Editing a nanobody against a putative methionine--tRNA ligase

The target is a putative methionine--tRNA ligase from Nitrososphaerota, or possibly one domain of it: MSESASEQFITFEEFSKVHLKIGKVIHAESMQGMKKVFKATIDLGSEQRELAVGGALHYKPEEFVGRMVVVCTNLEPKKIGSIISRGMLLAADGPEGKPVFLTITEDAPLGATIH

The starting nanobody, numbered sequentially rather than by an antibody scheme, is: EVQLVESGGGLVQPGGSLTLSCAASGSTSRIVRMAWYRQAPGKKRELVAGIDNGGSTYYMDSVKGRFTISRDNAKNSVYLQMNSLRAEDTAVYYCAALARPPDGWYGRDIYWGQGTLVTVSS

Structure prediction before any mutation:
């Protein structure tokens, strides 16, 4: 019996636990043996990080160099292929599951907080 | 890995109704969203409707108000109720599961069913 699926809300405090920042992709390349992910170096202003990016089936890594991207910076680091990935690029699910990566239409400082 | 089995396609007259079903098996704990896509002859496959683990739904504009996606978590199944069918709804309908990769939280793996044909014909 499908009865009371209530909408789940989060508090602002809960939302604030997710740290999102603007970064710029300064390097991107394939990872040997990895068909679905490539690695990218993200400039966050105060630091640079290496991330695994789940777009290799739909994009060549070099397409990302120079892009402004939205990064979740406080996910637990995870070994993916040859790297320890320290965050995640945000994307919308496009046709056939193609990730459509978020960006900004006006400039912001690298490392700018998203709220 | 995730396996998807669709059922429920068939021939129906305009204005009629049809319910599609999709059962998921395998590594279902990695699934974050289930969706129905369709592909008409000579056209690109397009997203019709989706539902995430929290129950939030999405519909393409042309099916809003006519189609309803739902799920049964106990059966790892999703359904597409299609009402007020039109000739333009004729297509092969595919169930898809978007899942976290086994190696991490980043990106999506997509798994597809074999497809079920829906023909709307007067």
């Amino acid at each position: 019996m499908s009865e009371s699926a209530s909408e789940q809300f989060i508090t602002f405090e809960e939302f604030s636990k997710v740290h999102l920042k603007i970064g710029k992709v300064i390097h991107a390349e394939s990872m040997q043996g990895m068909k679905k992910v490539f690695k990218a170096t993200i400039d966050l202003g105060s630091e640079q990080r290496e991330l695994a990016v789940g777009g290799a089936l739909h994009y060549k890594p070099e397409e990302f160099v120079g892009r402004m991207v939205v990064v979740c910076t406080n996910l637990e680091p995870k070994k993916i292929g040859s790297i320890i990935s320290r965050g995640m690029l945000l994307a919308a699910d496009g046709p056939e599951g193609k990730p459509v990566f978020l960006t900004i239409t006006e400039d912001a400082p690298l490392g700018a907080t998203i709220h | 890995e995730v396996q998807l089995v669709e059922s429920g396609g068939g021939l129906v007259q305009p204005g009629g109704s049809l319910t599609l079903s999709c059962a998921a098996s395998g590594s279902t704990s990695r699934i974050v969203r289930m969706a129905w896509y369709r592909q008409a002859p000579g056209k690109k496959r397009e997203l019709v409707a989706g539902i995430d683990n929290g129950g939030s739904t999405y519909y393409m504009d042309s099916v809003k108000g006519r189609f309803t996606i739902s799920r049964d978590n106990a059966k790892n199944s999703v359904y597409l109720q299609m009402n007020s069918l039109r000739a333009e709804d004729t297509a092969v309908y595919y169930c898809a599961a978007l899942a976290r990769p086994p190696d991490g939280w980043y990106g999506r793996d997509i798994y597809w069913g074999q497809g079920t044909l829906v023909t709307v014909s007067s």

All structures and outcomes described here are computed predictions, and none has been checked by experiment.

The first variant, R33->H/D103->W/Y106->L, ranks about level with the starting design, which remains the reference. In the binder's CDR1, H33 gives up the arginine's salt bridge to target D93. In CDR3, W103 only grazes target K78, while L106 still rests against target A52 and I80 but loses the tyrosine's contact with M88 and hydrogen bond to the G87 backbone. New contacts, from binder R45 to target E96 and binder L98 to target G97, may compensate.

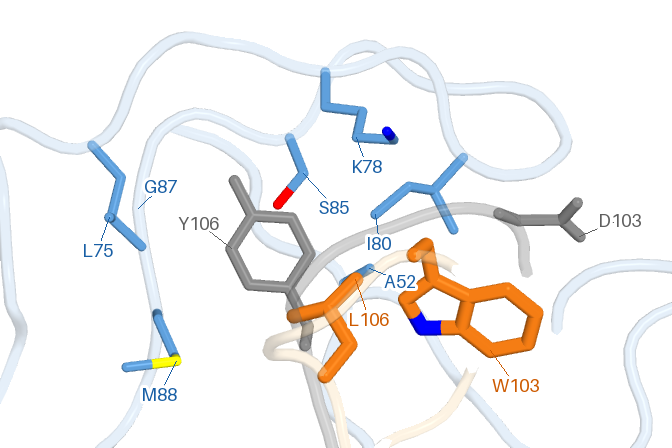
Y106->L and D103->W near target A52, K78, I80 and M88, with old side chains gray, new ones orange and target residues blue. Throughout, dashed lines are the polar contacts of just the one model drawn; the text counts only contacts that most of the models share.

D103->N/W105->Y/D109->E, all in CDR3, scores below the reference. Binder D103 and W105 touch the target only lightly beforehand, whereas D109 forms a salt bridge with target K36. Glutamate keeps that charge on a longer arm, but the variant has no reliable placement, so the cause is unclear.

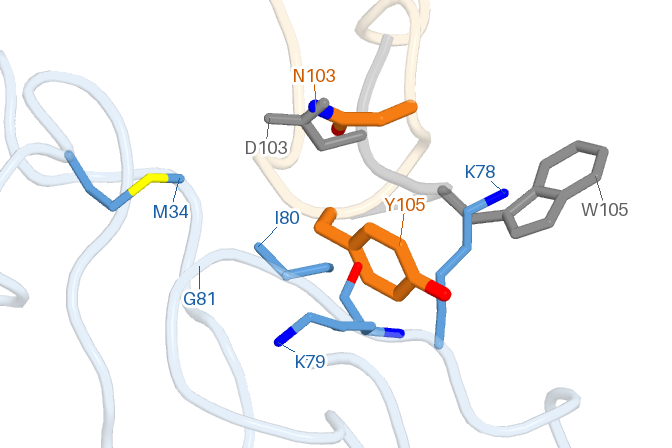
W105->Y and D103->N, laid onto the reference pose, near target M34, K78 and I80.

G104->Q/D109->R is a poorer predicted binder, and its position on the target is uncertain. Arginine puts a positive charge where the binder's aspartate pairs with target K36, which could cause repulsion. Replacing binder G104, which just brushes target K78, might also restrict the loop.

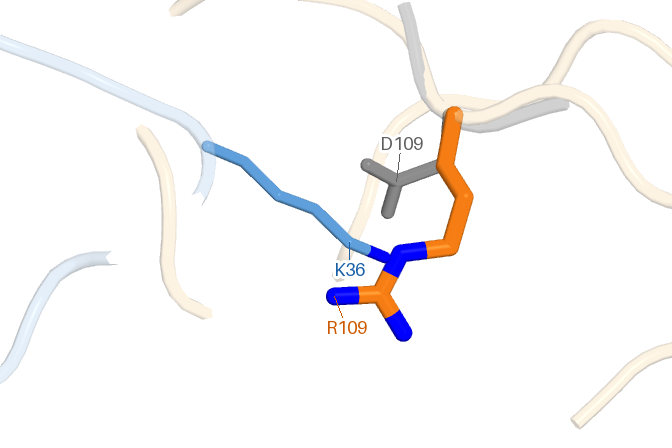
D109->R, laid onto the reference pose, beside target K36.

With R33->M/D103->K/G107->N, the design ranks worse. Methionine cannot keep the salt bridge to target D93, lysine brings like charge toward target K78, and asparagine adds bulk where the binder skims target G54. Without a dependable pose, these remain possibilities.

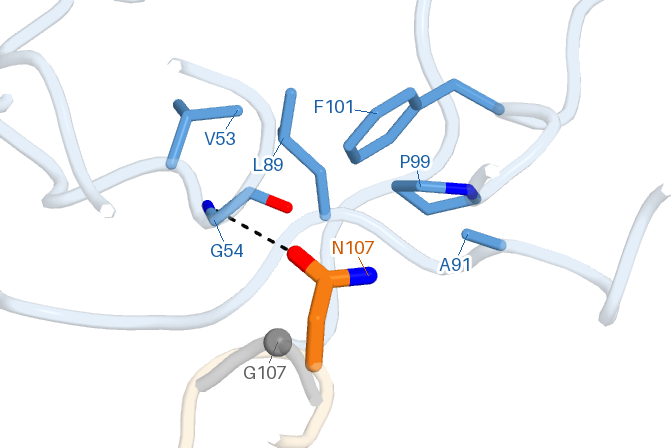
G107->N with target V53, G54, L89 and A91.

Y106->V/G107->F/D109->K is predicted to destabilize the complex. Valine lacks the reach and hydroxyl of binder Y106, which lies against target A52, I80 and M88, and phenylalanine is far bulkier than glycine. Lysine reverses the charge facing target K36. Any of these could explain why no clear binding mode emerges.

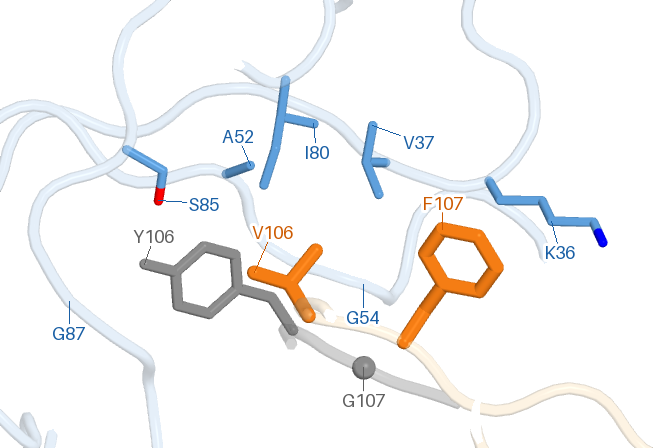
Y106->V and G107->F among target K36, V37, A52, G54 and I80.

The variant R33->F/G104->D/Y106->F scores below the reference. It removes the binder's charged partner for target D93 and the hydroxyl available to the target G87 backbone, and it replaces a flexible glycine. Lost polar anchors may matter, though the new arrangement is too uncertain to tell.

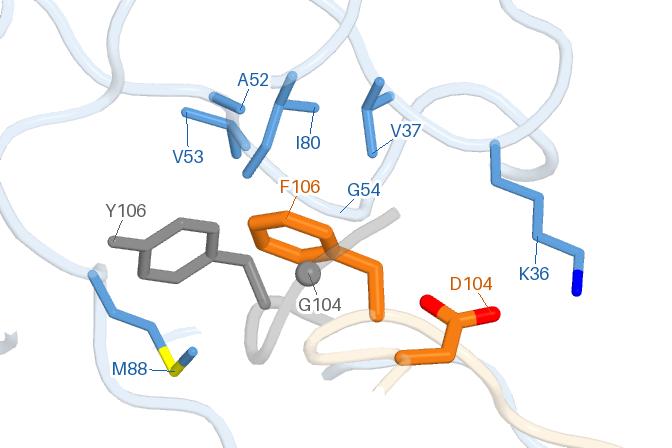
Y106->F and G104->D near target K36, A52, I80 and M88.

L98->I/W105->F/Y106->F ranks worse. The edits reshape the binder side chain lying against target D93, shrink the ring near target K78 and M88, and again remove the tyrosine hydroxyl. The variant cannot be placed with confidence, suggesting that keeping these positions hydrophobic is not enough.

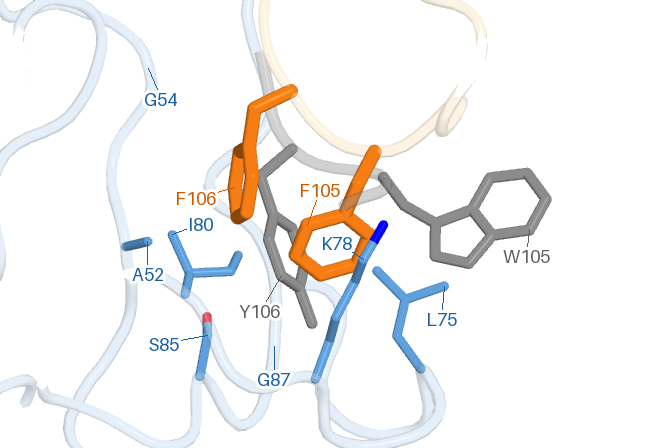
Y106->F and W105->F with target A52, L75, K78, I80 and G87.

For R33->N/R108->N/I110->Y, predicted binding is essentially unchanged, and the starting design stays the reference. Binder position 33 loses its salt bridge to target D93, but N108 now hydrogen-bonds to that aspartate. Binder Y110 keeps the isoleucine's contact with target E96 and extends to G97. The gains and the loss plausibly cancel.

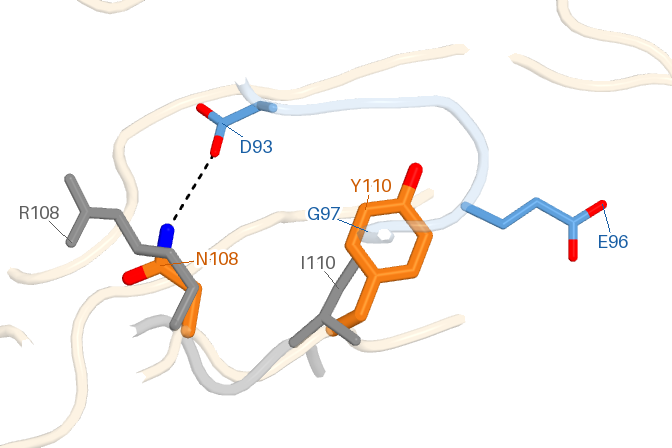
I110->Y and R108->N beside target D93, E96 and G97.

R33->A/W105->R is a better predicted binder and becomes the reference. The pose shifts, with binder A33 making no lasting contact and framework R45 gaining a salt bridge to target E96. Where the tryptophan only grazes the surface, R105 lies along target K78 and hydrogen-bonds to the E76 backbone. These gains appear to outweigh both the lost bridge to target D93 and the closeness of R105 to the positive lysine.

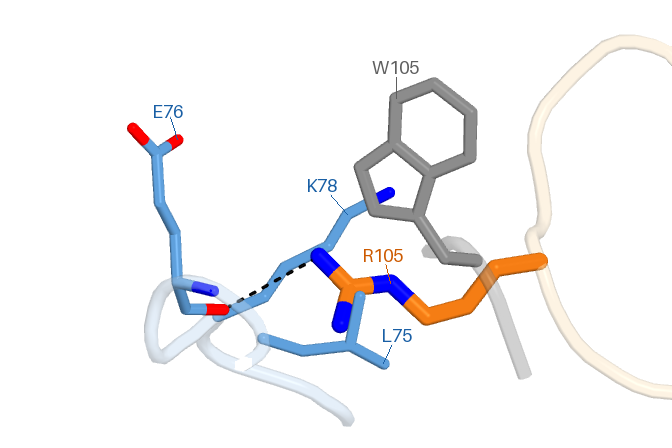
W105->R with target L75, E76 and K78.

D103->E/I110->N scores far below this new reference. Glutamate lengthens a binder side chain at the fringe of target K78, and asparagine makes a polar position of the isoleucine resting on target E96. Losing that nonpolar surface may be costly, but there is no trustworthy pose to confirm it.

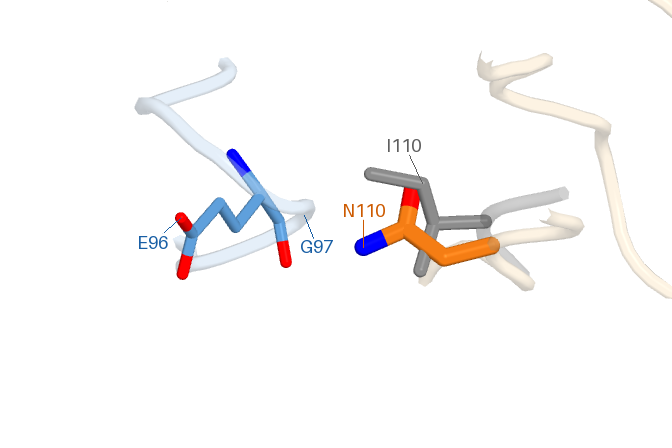
I110->N beside target E96 and G97.

A33->R/D103->E/G104->P is predicted to stabilize the complex, and all three edits carry forward. The binder shifts again, bringing E103 against target I80 and P104 against target M88, while the restored R33 finds no steady partner. Binder R105 escapes the nearby charge of target K78, gains contact with L75 and I80, and forms a main-chain hydrogen bond with target G54. Binder Y106 lets go of target A52 and S85. Proline may stiffen the loop in a useful shape, although its effect is not isolated.

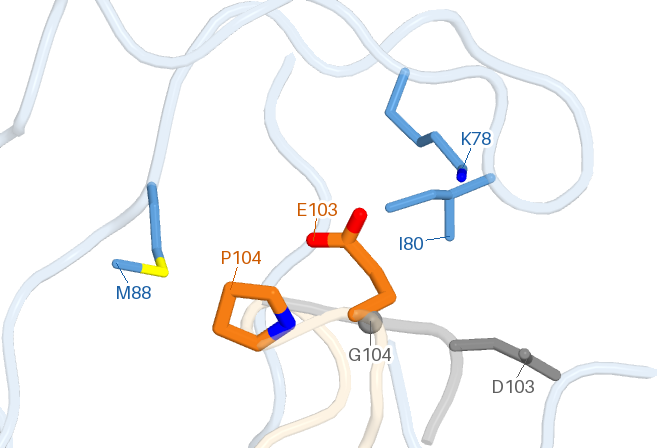
D103->E and G104->P near target K78, I80 and M88, with the old binder laid onto the new pose.

P101->D/R105->W/Y106->F scores above the reference and replaces it. Unlike the proline, binder D101 engages target K36 in a salt bridge, and E103 now pairs with target K78. Binder W105 nestles among target A52, L75, K78, I80, S85 and M88, hydrogen-bonding to S85 and the G87 backbone, as binder P104 eases away from M88. Binder F106 sits on target M34, K36 and V37.

Tryptophan at 105, marginal at the start, thus occupies much of the patch first held by Y106. Its broad ring and polar NH seem suited to a largely nonpolar surface with hydrogen-bonding partners nearby. This handover may explain why the hydroxyl at 106 can now be spared.

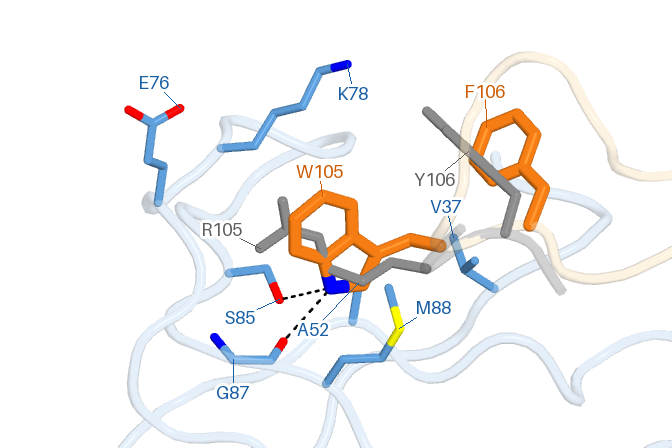
R105->W and Y106->F among target V37, A52, K78, S85, G87 and M88.

W105->M/R108->E/D109->I ranks far worse. Methionine cannot reproduce the tryptophan's flat, hydrogen-bonding ring. Glutamate replaces the binder arginine that now pairs with target D93, inviting repulsion, and isoleucine offers target K36 no charge. No convincing pose remains, and all three changes could contribute.

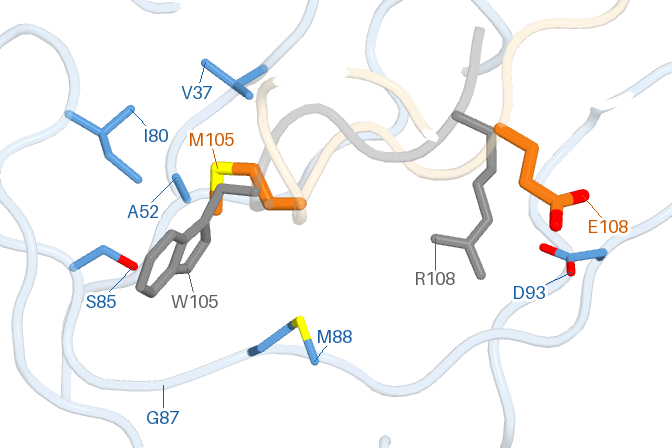
W105->M and R108->E with target A52, I80, S85, M88 and D93.

G54->P/D101->G/D109->H is a much poorer predicted binder, with no well-defined placement. The binder's own G54, in CDR2, has no consistent target contact, but both aspartates form salt bridges with target K36. Removing them together is a likely cause, though proline could also distort CDR2.

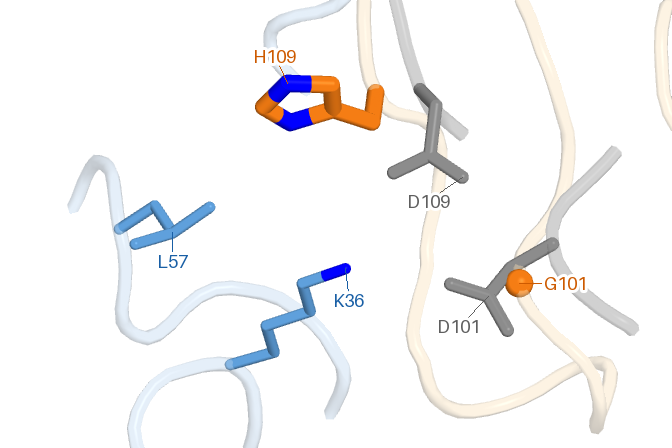
D109->H and D101->G near target K36 and L57.

P104->E/D109->N/I110->V is predicted to destabilize the complex greatly. In a shifted pose, binder E104 leans on target K36, but neutral N109 loses the salt bridge there and the smaller V110 leaves target E96. Also gone are the hydrogen bond from binder Y37 to the E96 backbone and the pairing of binder E103 with target K78. Binder F106 gains contact with target A52, I80 and M88, apparently too little to compensate.

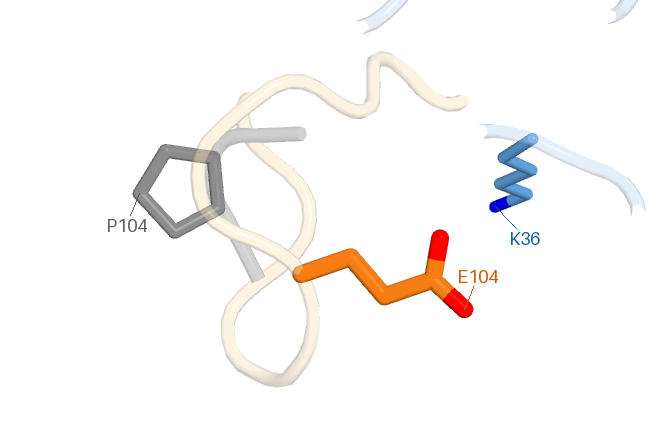
P104->E beside target K36, with the old binder laid onto the new pose.

With L98->I/R108->Y, the design scores far below the reference. Binder I98 scarcely reaches target D93 and G97, where leucine sits snugly. Y108 still touches D93 but cannot supply the arginine's salt bridge. Binder R33 picks up a bridge to D93, so the drop suggests that local fit matters beyond simply pairing that charge.

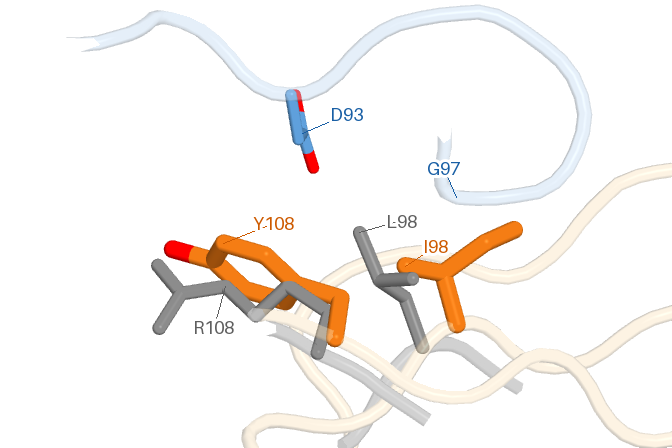
R108->Y and L98->I with target D93 and G97.

D101->E/E103->F/W105->K is a far poorer predicted binder. Glutamate keeps the charge facing target K36 but lengthens the side chain, and phenylalanine cannot form a salt bridge with target K78. Lysine replaces the binder's broad tryptophan ring with a thin, positive chain near that same target lysine. Lost packing and unfavorable charge are plausible causes, but the pose is too doubtful to distinguish them.

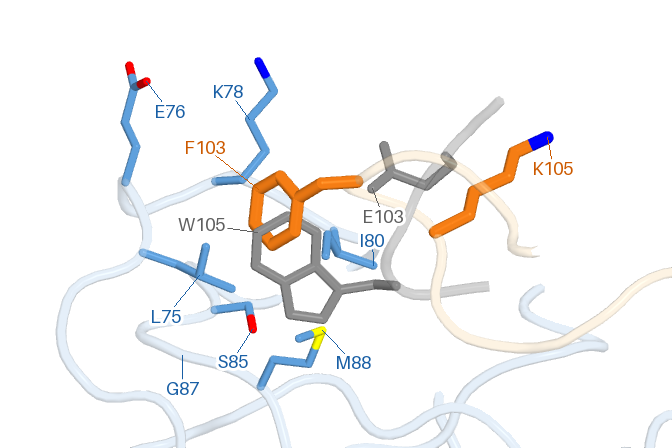
W105->K and E103->F among target L75, K78, I80, S85 and M88.

E103->D/I110->L ranks worse. Binder D103 keeps the salt bridge to target K78 but, being one carbon shorter, no longer lies against K78 and I80. Binder L110 contacts target E96 as isoleucine does. The contacts point to lost reach at 103, although the changed branching at 110 cannot be excluded.

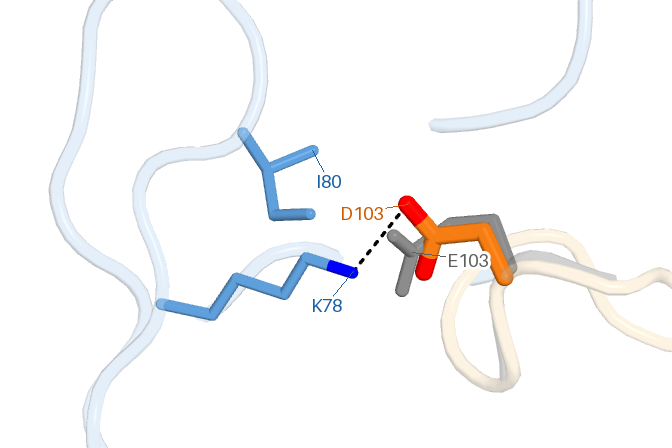
E103->D beside target K78 and I80.

The best design overall is the reference produced by P101->D/R105->W/Y106->F: EVQLVESGGGLVQPGGSLTLSCAASGSTSRIVRMAWYRQAPGKKRELVAGIDNGGSTYYMDSVKGRFTISRDNAKNSVYLQMNSLRAEDTAVYYCAALARDPEPWFGRDIYWGQGTLVTVSS

It differs from the start by P101->D/D103->E/G104->P/Y106->F, all in CDR3, since binder R33 and W105 are each replaced and later restored. It ranks far better than the starting design, and its interface is predicted with moderate confidence.

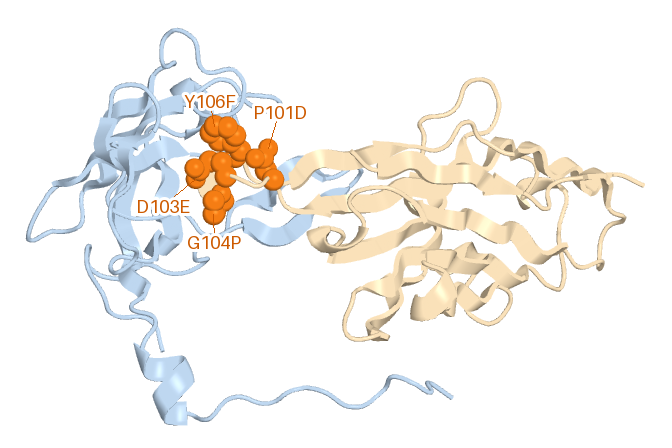
The whole final complex, with the target pale blue, the binder pale orange and the side chains that differ from the start as orange spheres.

Against this target, the predictions favor a CDR3 with an aromatic center flanked by complementary charges. Tryptophan at binder position 105 covers the patch around target A52, L75, I80 and M88 while hydrogen-bonding to S85 and the G87 backbone, and phenylalanine at 106 covers target M34, K36 and V37. Around them, the favored binder residues are aspartates at 101 and 109 for target K36, a glutamate at 103 long enough to lie along target K78 and I80, and arginine at 108 for target D93. Proline at 104 may help hold the loop in shape. Binder L98 fits against target D93 and G97, while binder I110 and framework Y37, R45 and W112 gather around target E96.

The predictions disfavor variants that remove or reverse those charges, put methionine or lysine in place of the seated tryptophan, or make position 110 small or polar. Even conservative edits such as L98->I, E103->D and D109->E appear in variants that rank worse, so length and branching deserve as much care as charge. Because every variant combines edits, these preferences are inferences, and they apply most directly to the final modelled pose.